Our target was an HPr domain-containing protein from Paenibacillus, or possibly one domain of it: MKKTFIVKNTDGLHYRPASLIVEIAQQAPCSLKLIKEGKTANPASMMSILKLGVKYGEAITIETEGDHAESILDAIGRIIETNEE

We started from this 93-residue minibinder: GEYDKLIKEFIDFVKKAIDSENPFEKIMKFLTSFKVETEEEQKFLDLLFALFTLKVEKRRGLPPRKSLIRYILSFPDFPDEASRIKEELEKIQ

This is the structural model for those sequences.
């Protein structure tokens, strides 16, 4: 399952949203990938997520496969589309 | 131990970077400068990043986040190293 989200955090996908994504990814019963412009990140690693360098207004694609793939994708998508300060 | 030199370099880095304008840019630059050959080595760098993040939040008076603590605890392969690093980080004023 695959869906693209626009980053709505004004500081981009920085360490705070990254840590929330990692928490979900490490407990997920499905496989997960974050993809930006052909680059793939392991969402279970904060450094991997941050290396994507995703900024406010940029697109990021989430790919999930397996158990609860849709609900996990939606949960991570909400983090990406939420402006946290 | 195996990571003694890296731990020393990390602690010295934290002393210099913790109050800088962009500490998270500095820590990423520091950690990505190391040549990583194994998954274990990458996991150790992820642990260092998480411990640095916790120190920055504590320095800024922020409460520890449950997600960050769970992430740190997900690295069971480095219990002695994590304890040593936590002790050294507590000494940094």

The site was mostly helical. The target offered nonpolar surface at Y15, M46, M47 and L50, with polar and charged groups at R16, S19, E23, Q26, S45 and K51. The binder faced it with helices 2, 3 and 4 and a loop. All the structures and outcomes you will meet here were computed, not measured.

We began with F24H/R70Y, which ranked below the starting design. In helix 2, F24 had rested against target Y15, and in helix 4, R70 had formed a salt bridge with target E23. The variant could not be placed reliably, so either the more polar ring or the lost charge might have been responsible.

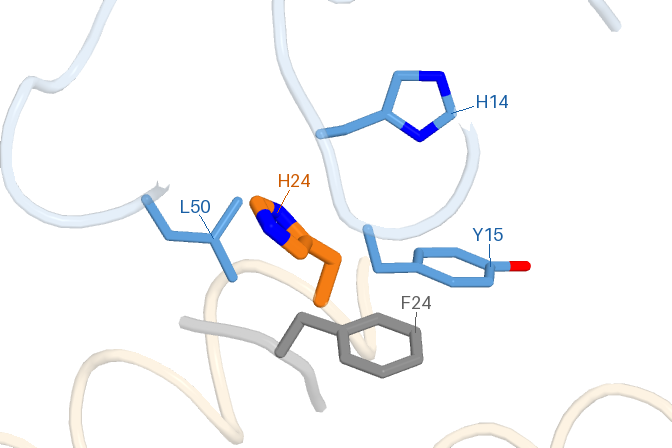
F24H is shown near target H14, Y15 and L50, with the old side chain in gray, the new one in orange and target residues in blue. Here and below, any dashes link polar atoms that lie close in one sampled model; only those that persist from model to model count as bonds in the text.

In round 2, M28L/R60E improved the modelled interface and became the best design so far. Leucine in helix 2 covered target M47 and L50 as methionine had, while position 60 in helix 3 made no lasting contact either way. Leucine may have filled the space with less flexibility, but the two substitutions were never separated.

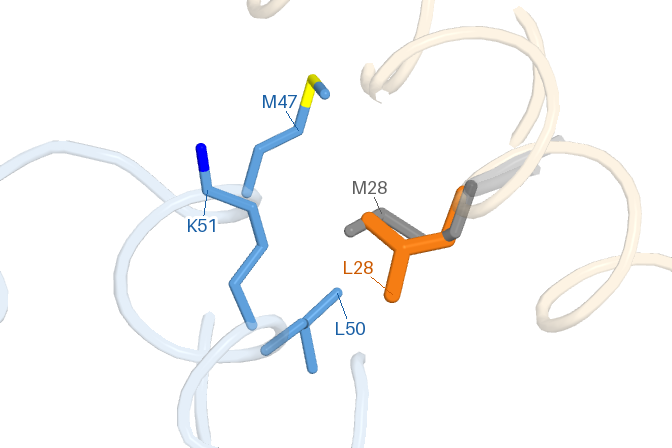
M28L is shown with target M47, L50 and K51.

Round 3 added R65M/L68F, and computed binding fell sharply. Loop residue R65 had hydrogen-bonded to target S19, and L68 in helix 4 had only grazed target M46. No dependable pose emerged. Phenylalanine may have been too bulky, though the methionine could also have contributed.

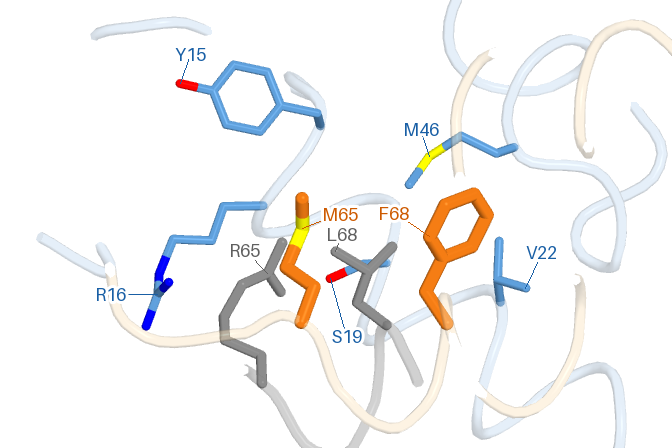
R65M/L68F is shown with target Y15, R16, S19, V22 and M46.

With L68V alone, round 4 ranked far lower, and we kept leucine. The shorter side chain left the binder's placement uncertain, and leucine's marginal contact with target M46 did little to explain so large a drop.

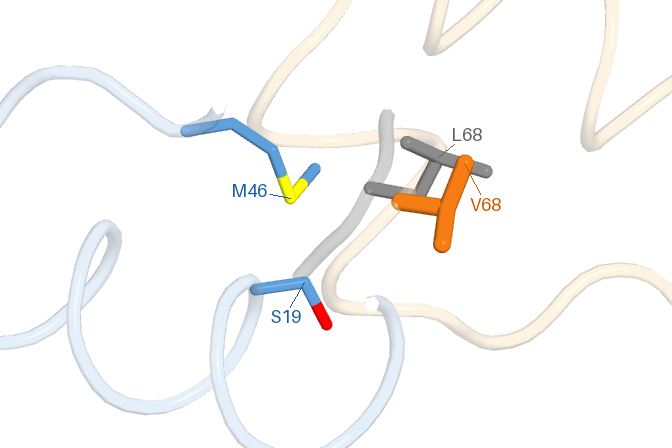
L68V appears beside target S19 and M46.

Round 5, L28A/D46S, underperformed badly in silico. Alanine removed most of the side chain that had covered target M47 and L50. In helix 3, serine replaced a carboxylate that had hydrogen-bonded to target S45. Either loss could have accounted for the lack of a well-defined complex.

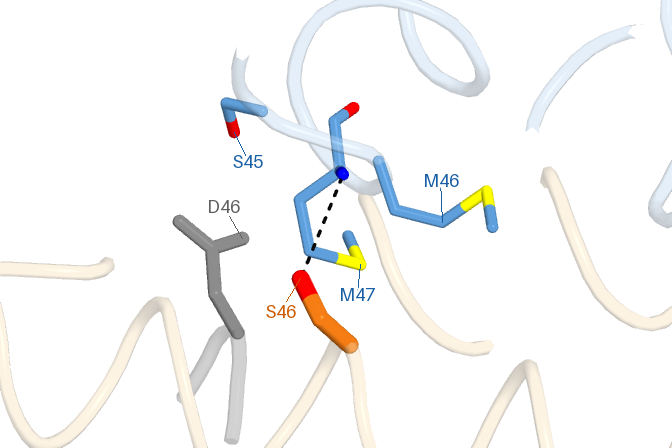
D46S appears beside target S45, M46 and M47.

Next came F24Y, and the modelled interface deteriorated. Both rings lay against target Y15, so the contacts offered no clear cause. Perhaps the added hydroxyl was costly to shield from water, which would also fit the earlier result with polar histidine.

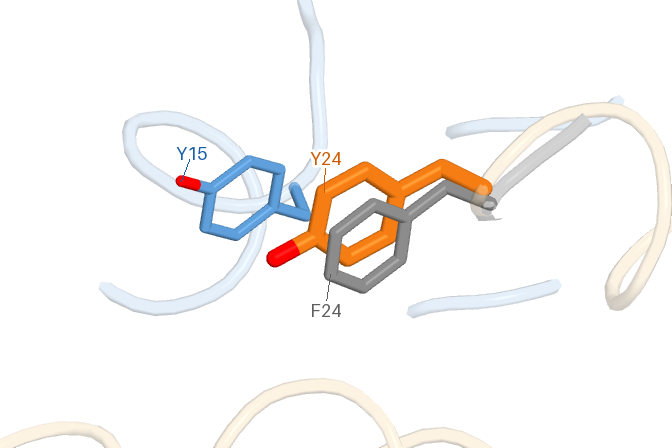
F24Y is drawn with target Y15.

In round 7, I27V/T53V ranked higher, and we carried both forward. Position 27 in helix 2 had no persistent target contact before or after. At position 53 in helix 3, valine exchanged threonine's hydroxyl for a methyl and stayed against target Y15. That plausibly suited the aromatic ring, although the gain belonged to the pair.

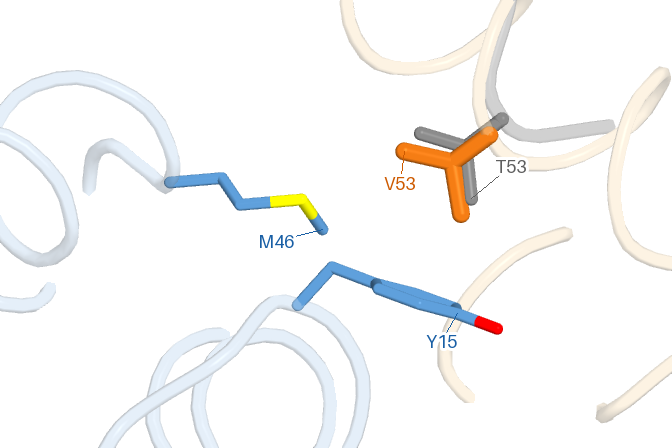
T53V is drawn with target Y15 and M46.

Round 8 returned to L68V, and computed binding went up, giving a new best design so far. Valine brushed target S19. Elsewhere, binder T32 met target K51 and binder S67 met target S19, while R65 lost its hydrogen bond to that serine. Notice that only I27V/T53V distinguished this variant from round 4. Those substitutions may have changed how the helices settled around a smaller residue.

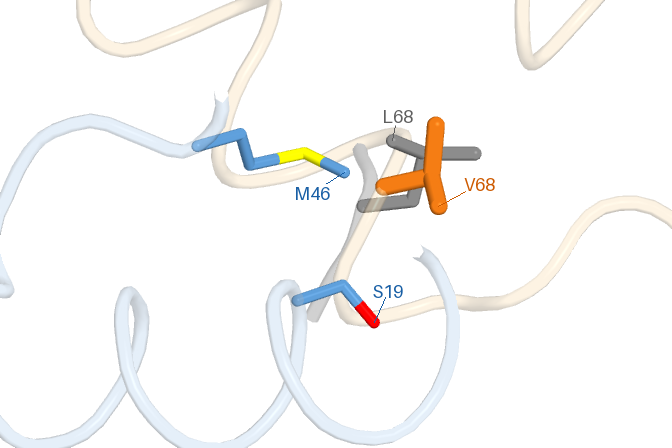
L68V is shown with target S19 and M46.

The round 9 variant, L31R, was predicted to bind far more weakly. L31 in helix 2 had leaned on target M47, and with arginine there was no trustworthy pose. A long, charged side chain was probably a poor partner for that greasy surface.

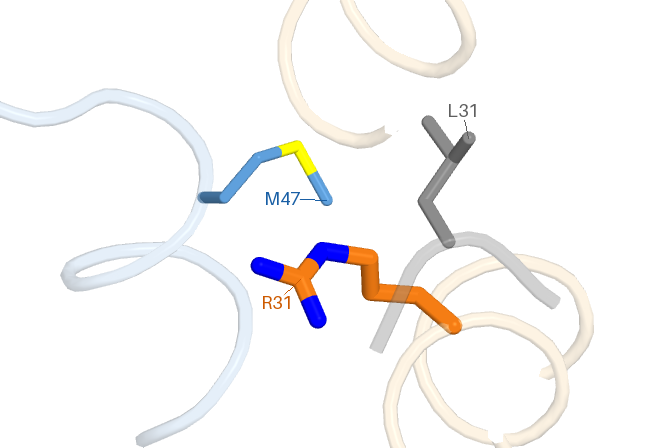
L31R is shown with target M47.

In round 10, D46L made the modelled interface deteriorate severely. Leucine branches much as aspartate does, but its side chain cannot accept a hydrogen bond from target S45. The binder found no convincing position, suggesting that shape alone was insufficient here.

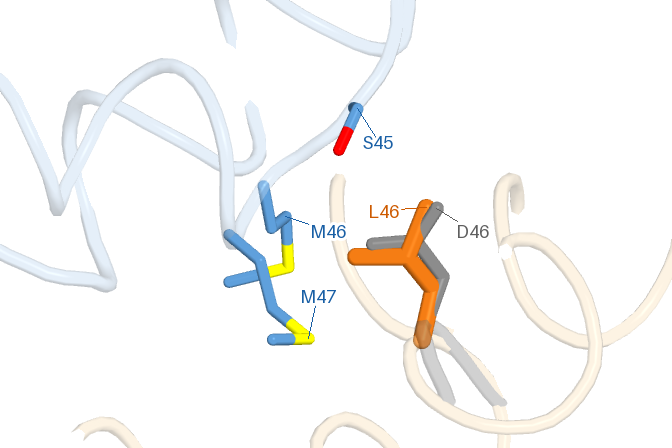
The D46L variant is laid onto the earlier design's pose, with target S45, M46 and M47.

Round 11 tried L45M/R70K, which ranked lower. Methionine in helix 3 made fuller contact with target M47 than leucine had, and lysine preserved the salt bridge to target E23. These contacts did not explain the decline, and we kept neither substitution.

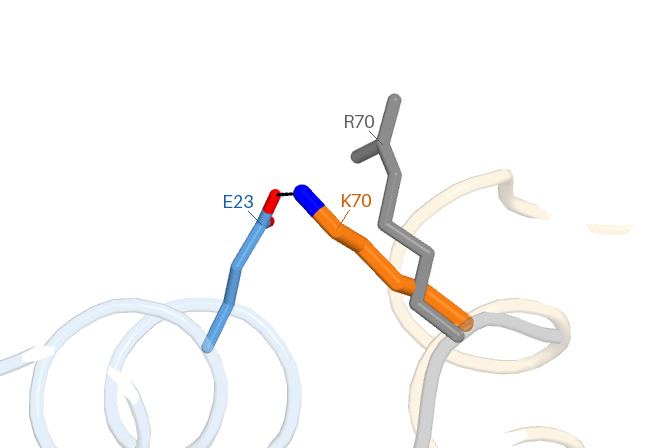
R70K appears beside target E23.

With D46N in round 12, computed binding dropped steeply. Asparagine is close to aspartate in size and can still hydrogen-bond, yet the pose became unreliable. Taken with serine and leucine, this pointed to a need for the charged carboxylate itself, a strong acceptor for the hydroxyl of target S45.

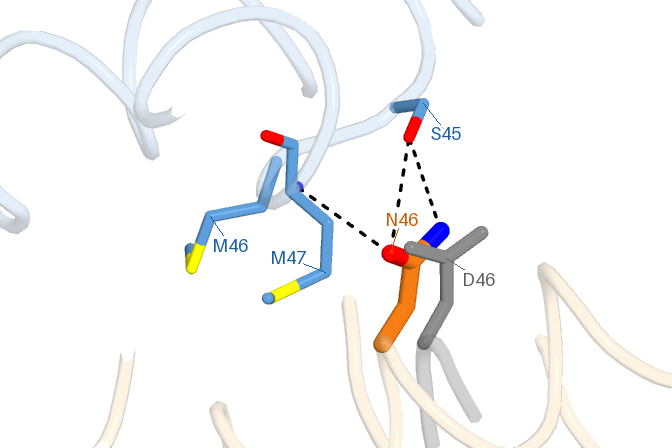
D46N appears beside target S45, M46 and M47.

Round 13, R65T, outperformed the best design so far in silico and took its place. Arginine in the binder's loop had held a positive charge close to target R16, whereas threonine only skimmed target Y15, R16 and S19. Relief of that repulsion was a likely contributor. Binder D46 also gained a hydrogen bond to the backbone of target M46, and binder L45 settled against target M47.

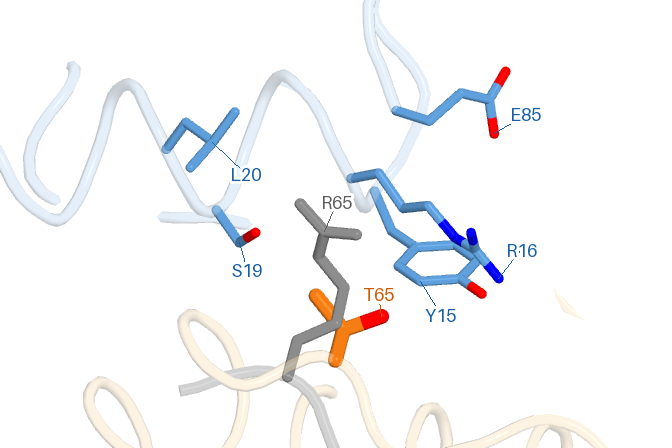
R65T is drawn with target Y15, R16, S19, L20 and E85.

In round 14, L28Q weakened predicted binding. Leucine had spanned target M47, L50 and K51. Glutamine held only L50 of these, adding a hydrogen bond to its backbone, and other binder contacts with target M46, M47 and K51 slipped away. The new bond apparently did not repay the lost nonpolar coverage.

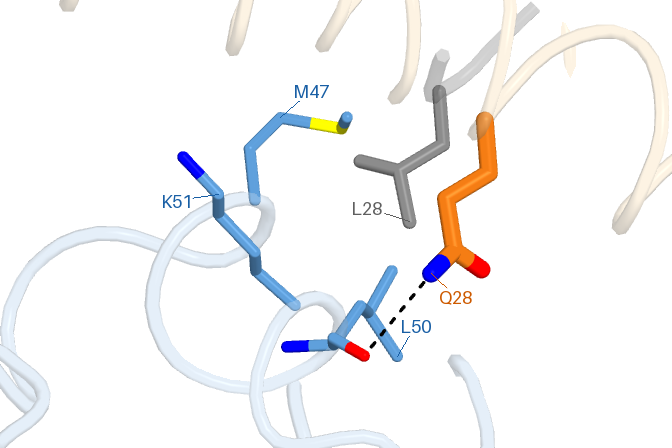
L28Q is drawn with target M47, L50 and K51.

E57S followed in round 15 and ranked far lower. From helix 3, glutamate had lain against target Y15, hydrogen-bonded to it and formed a salt bridge with target R16. Serine scarcely reached the tyrosine, so both length and negative charge seemed to matter.

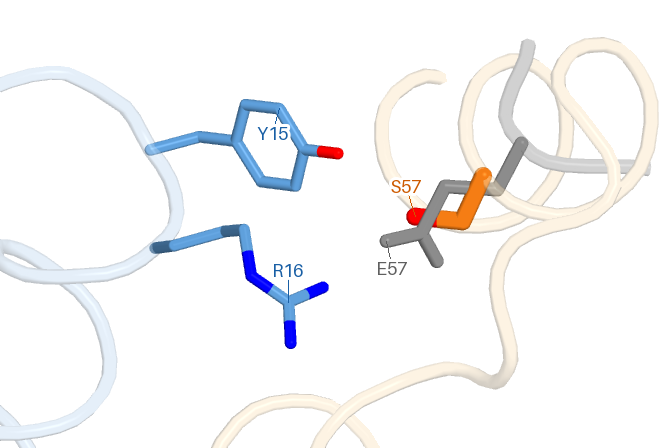
E57S is shown with target Y15 and R16.

Round 16 brought T65H, and computed binding went down. Histidine pressed against target R16 and L20, but binder D46 lost its backbone hydrogen bond to target M46 and its contact with target M47. A larger loop residue may have gained local contact at the expense of the fit elsewhere.

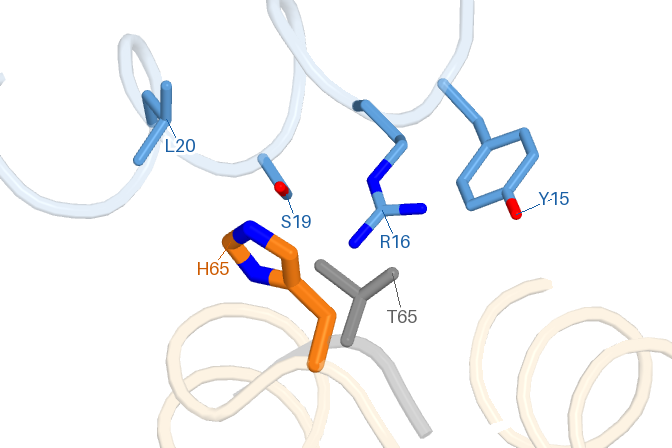
T65H is shown with target Y15, R16, S19 and L20.

With L31P in round 17, the modelled interface deteriorated. Proline met target L50 and K51 instead of M47, binder F30 moved onto that methionine, and binder L28 lost its hold on the patch. Proline lacks the backbone hydrogen that a helix normally uses for bonding, so it probably distorted helix 2.

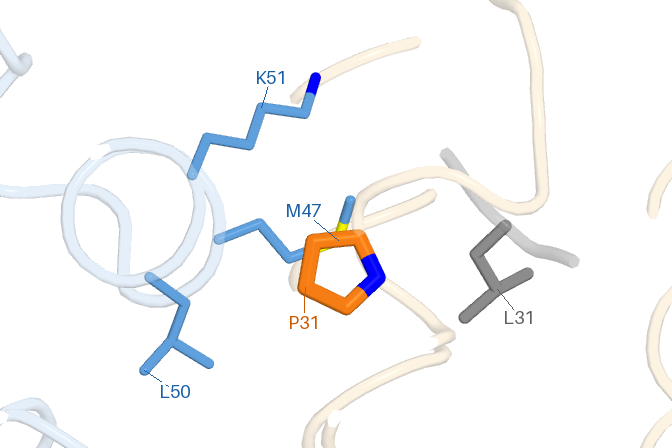
L31P is shown with target M47, L50 and K51, with the old binder laid onto the new pose.

In round 18, S74H underperformed in silico. Serine in helix 4 had hydrogen-bonded to target Q26, while histidine merely rested against it. Binder D46 again lost its bond to the backbone of target M46. The small hydroxyl seemed the better match for this polar spot.

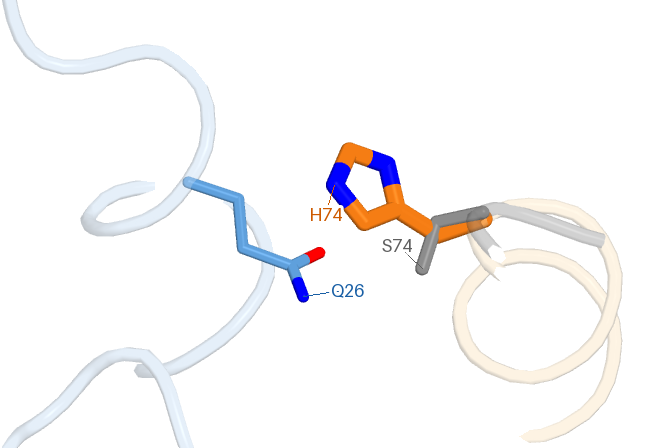
S74H appears beside target Q26.

Round 19 combined F49M/E57V, and predicted binding was much weaker. In helix 3, F49 had covered target M46, M47 and L50, and methionine no longer reached the first of these. Valine at 57 stayed against target Y15 but gave up the hydrogen bond to it and the salt bridge to target R16. That echoed E57S, though we could not divide the loss between the substitutions.

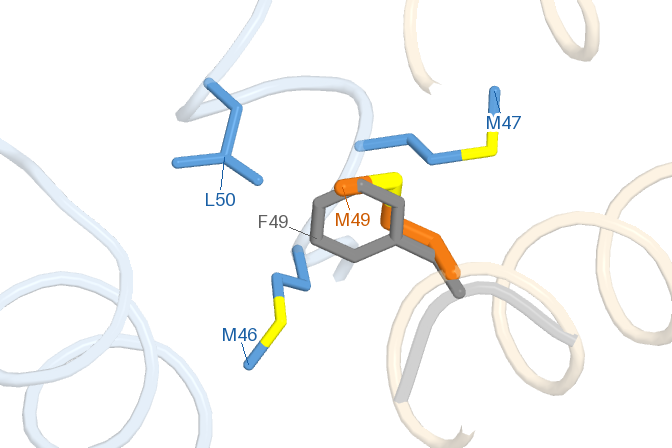
F49M appears beside target M46, M47 and L50.

The best design overall was therefore the one from round 13, carrying I27V/M28L/T53V/R60E/R65T/L68V. It ranked far above the start, and its interface was predicted with confidence.

Here is its sequence: GEYDKLIKEFIDFVKKAIDSENPFEKVLKFLTSFKVETEEEQKFLDLLFALFVLKVEKREGLPPTKSVIRYILSFPDFPDEASRIKEELEKIQ

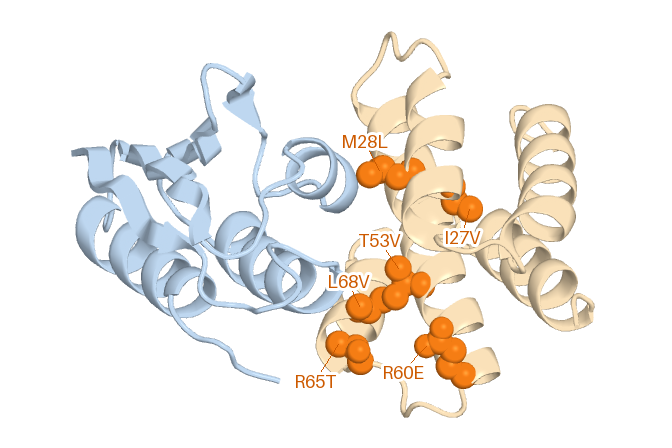
The whole final complex is shown with the target in pale blue, the binder in pale orange and the side chains that differ from the start as orange spheres.

So what did this target want from a binder? The predictions favored two acidic anchors on helix 3: aspartate at 46, bonding to target S45 and the backbone of target M46 and M47, and glutamate at 57, engaging target Y15 and R16. Around them they favored nonpolar side chains, with binder L28, L31, L45 and F49 over the target's M46, M47 and L50 patch, and binder F24, V53 and V68 around target Y15. Valine at 68 helped only once I27V/T53V was present. Helix 4 retained Y71 against target V22, Q26 and M46, though it was never varied, along with R70 for target E23 and S74 for target Q26. At loop position 65, small, neutral threonine did best among the residues tried.

By the same predictions, you would avoid neutralizing either anchor, putting polar or charged groups at binder positions 24, 28 or 31, introducing proline into helix 2, or placing bulk or positive charge in the loop beside target R16.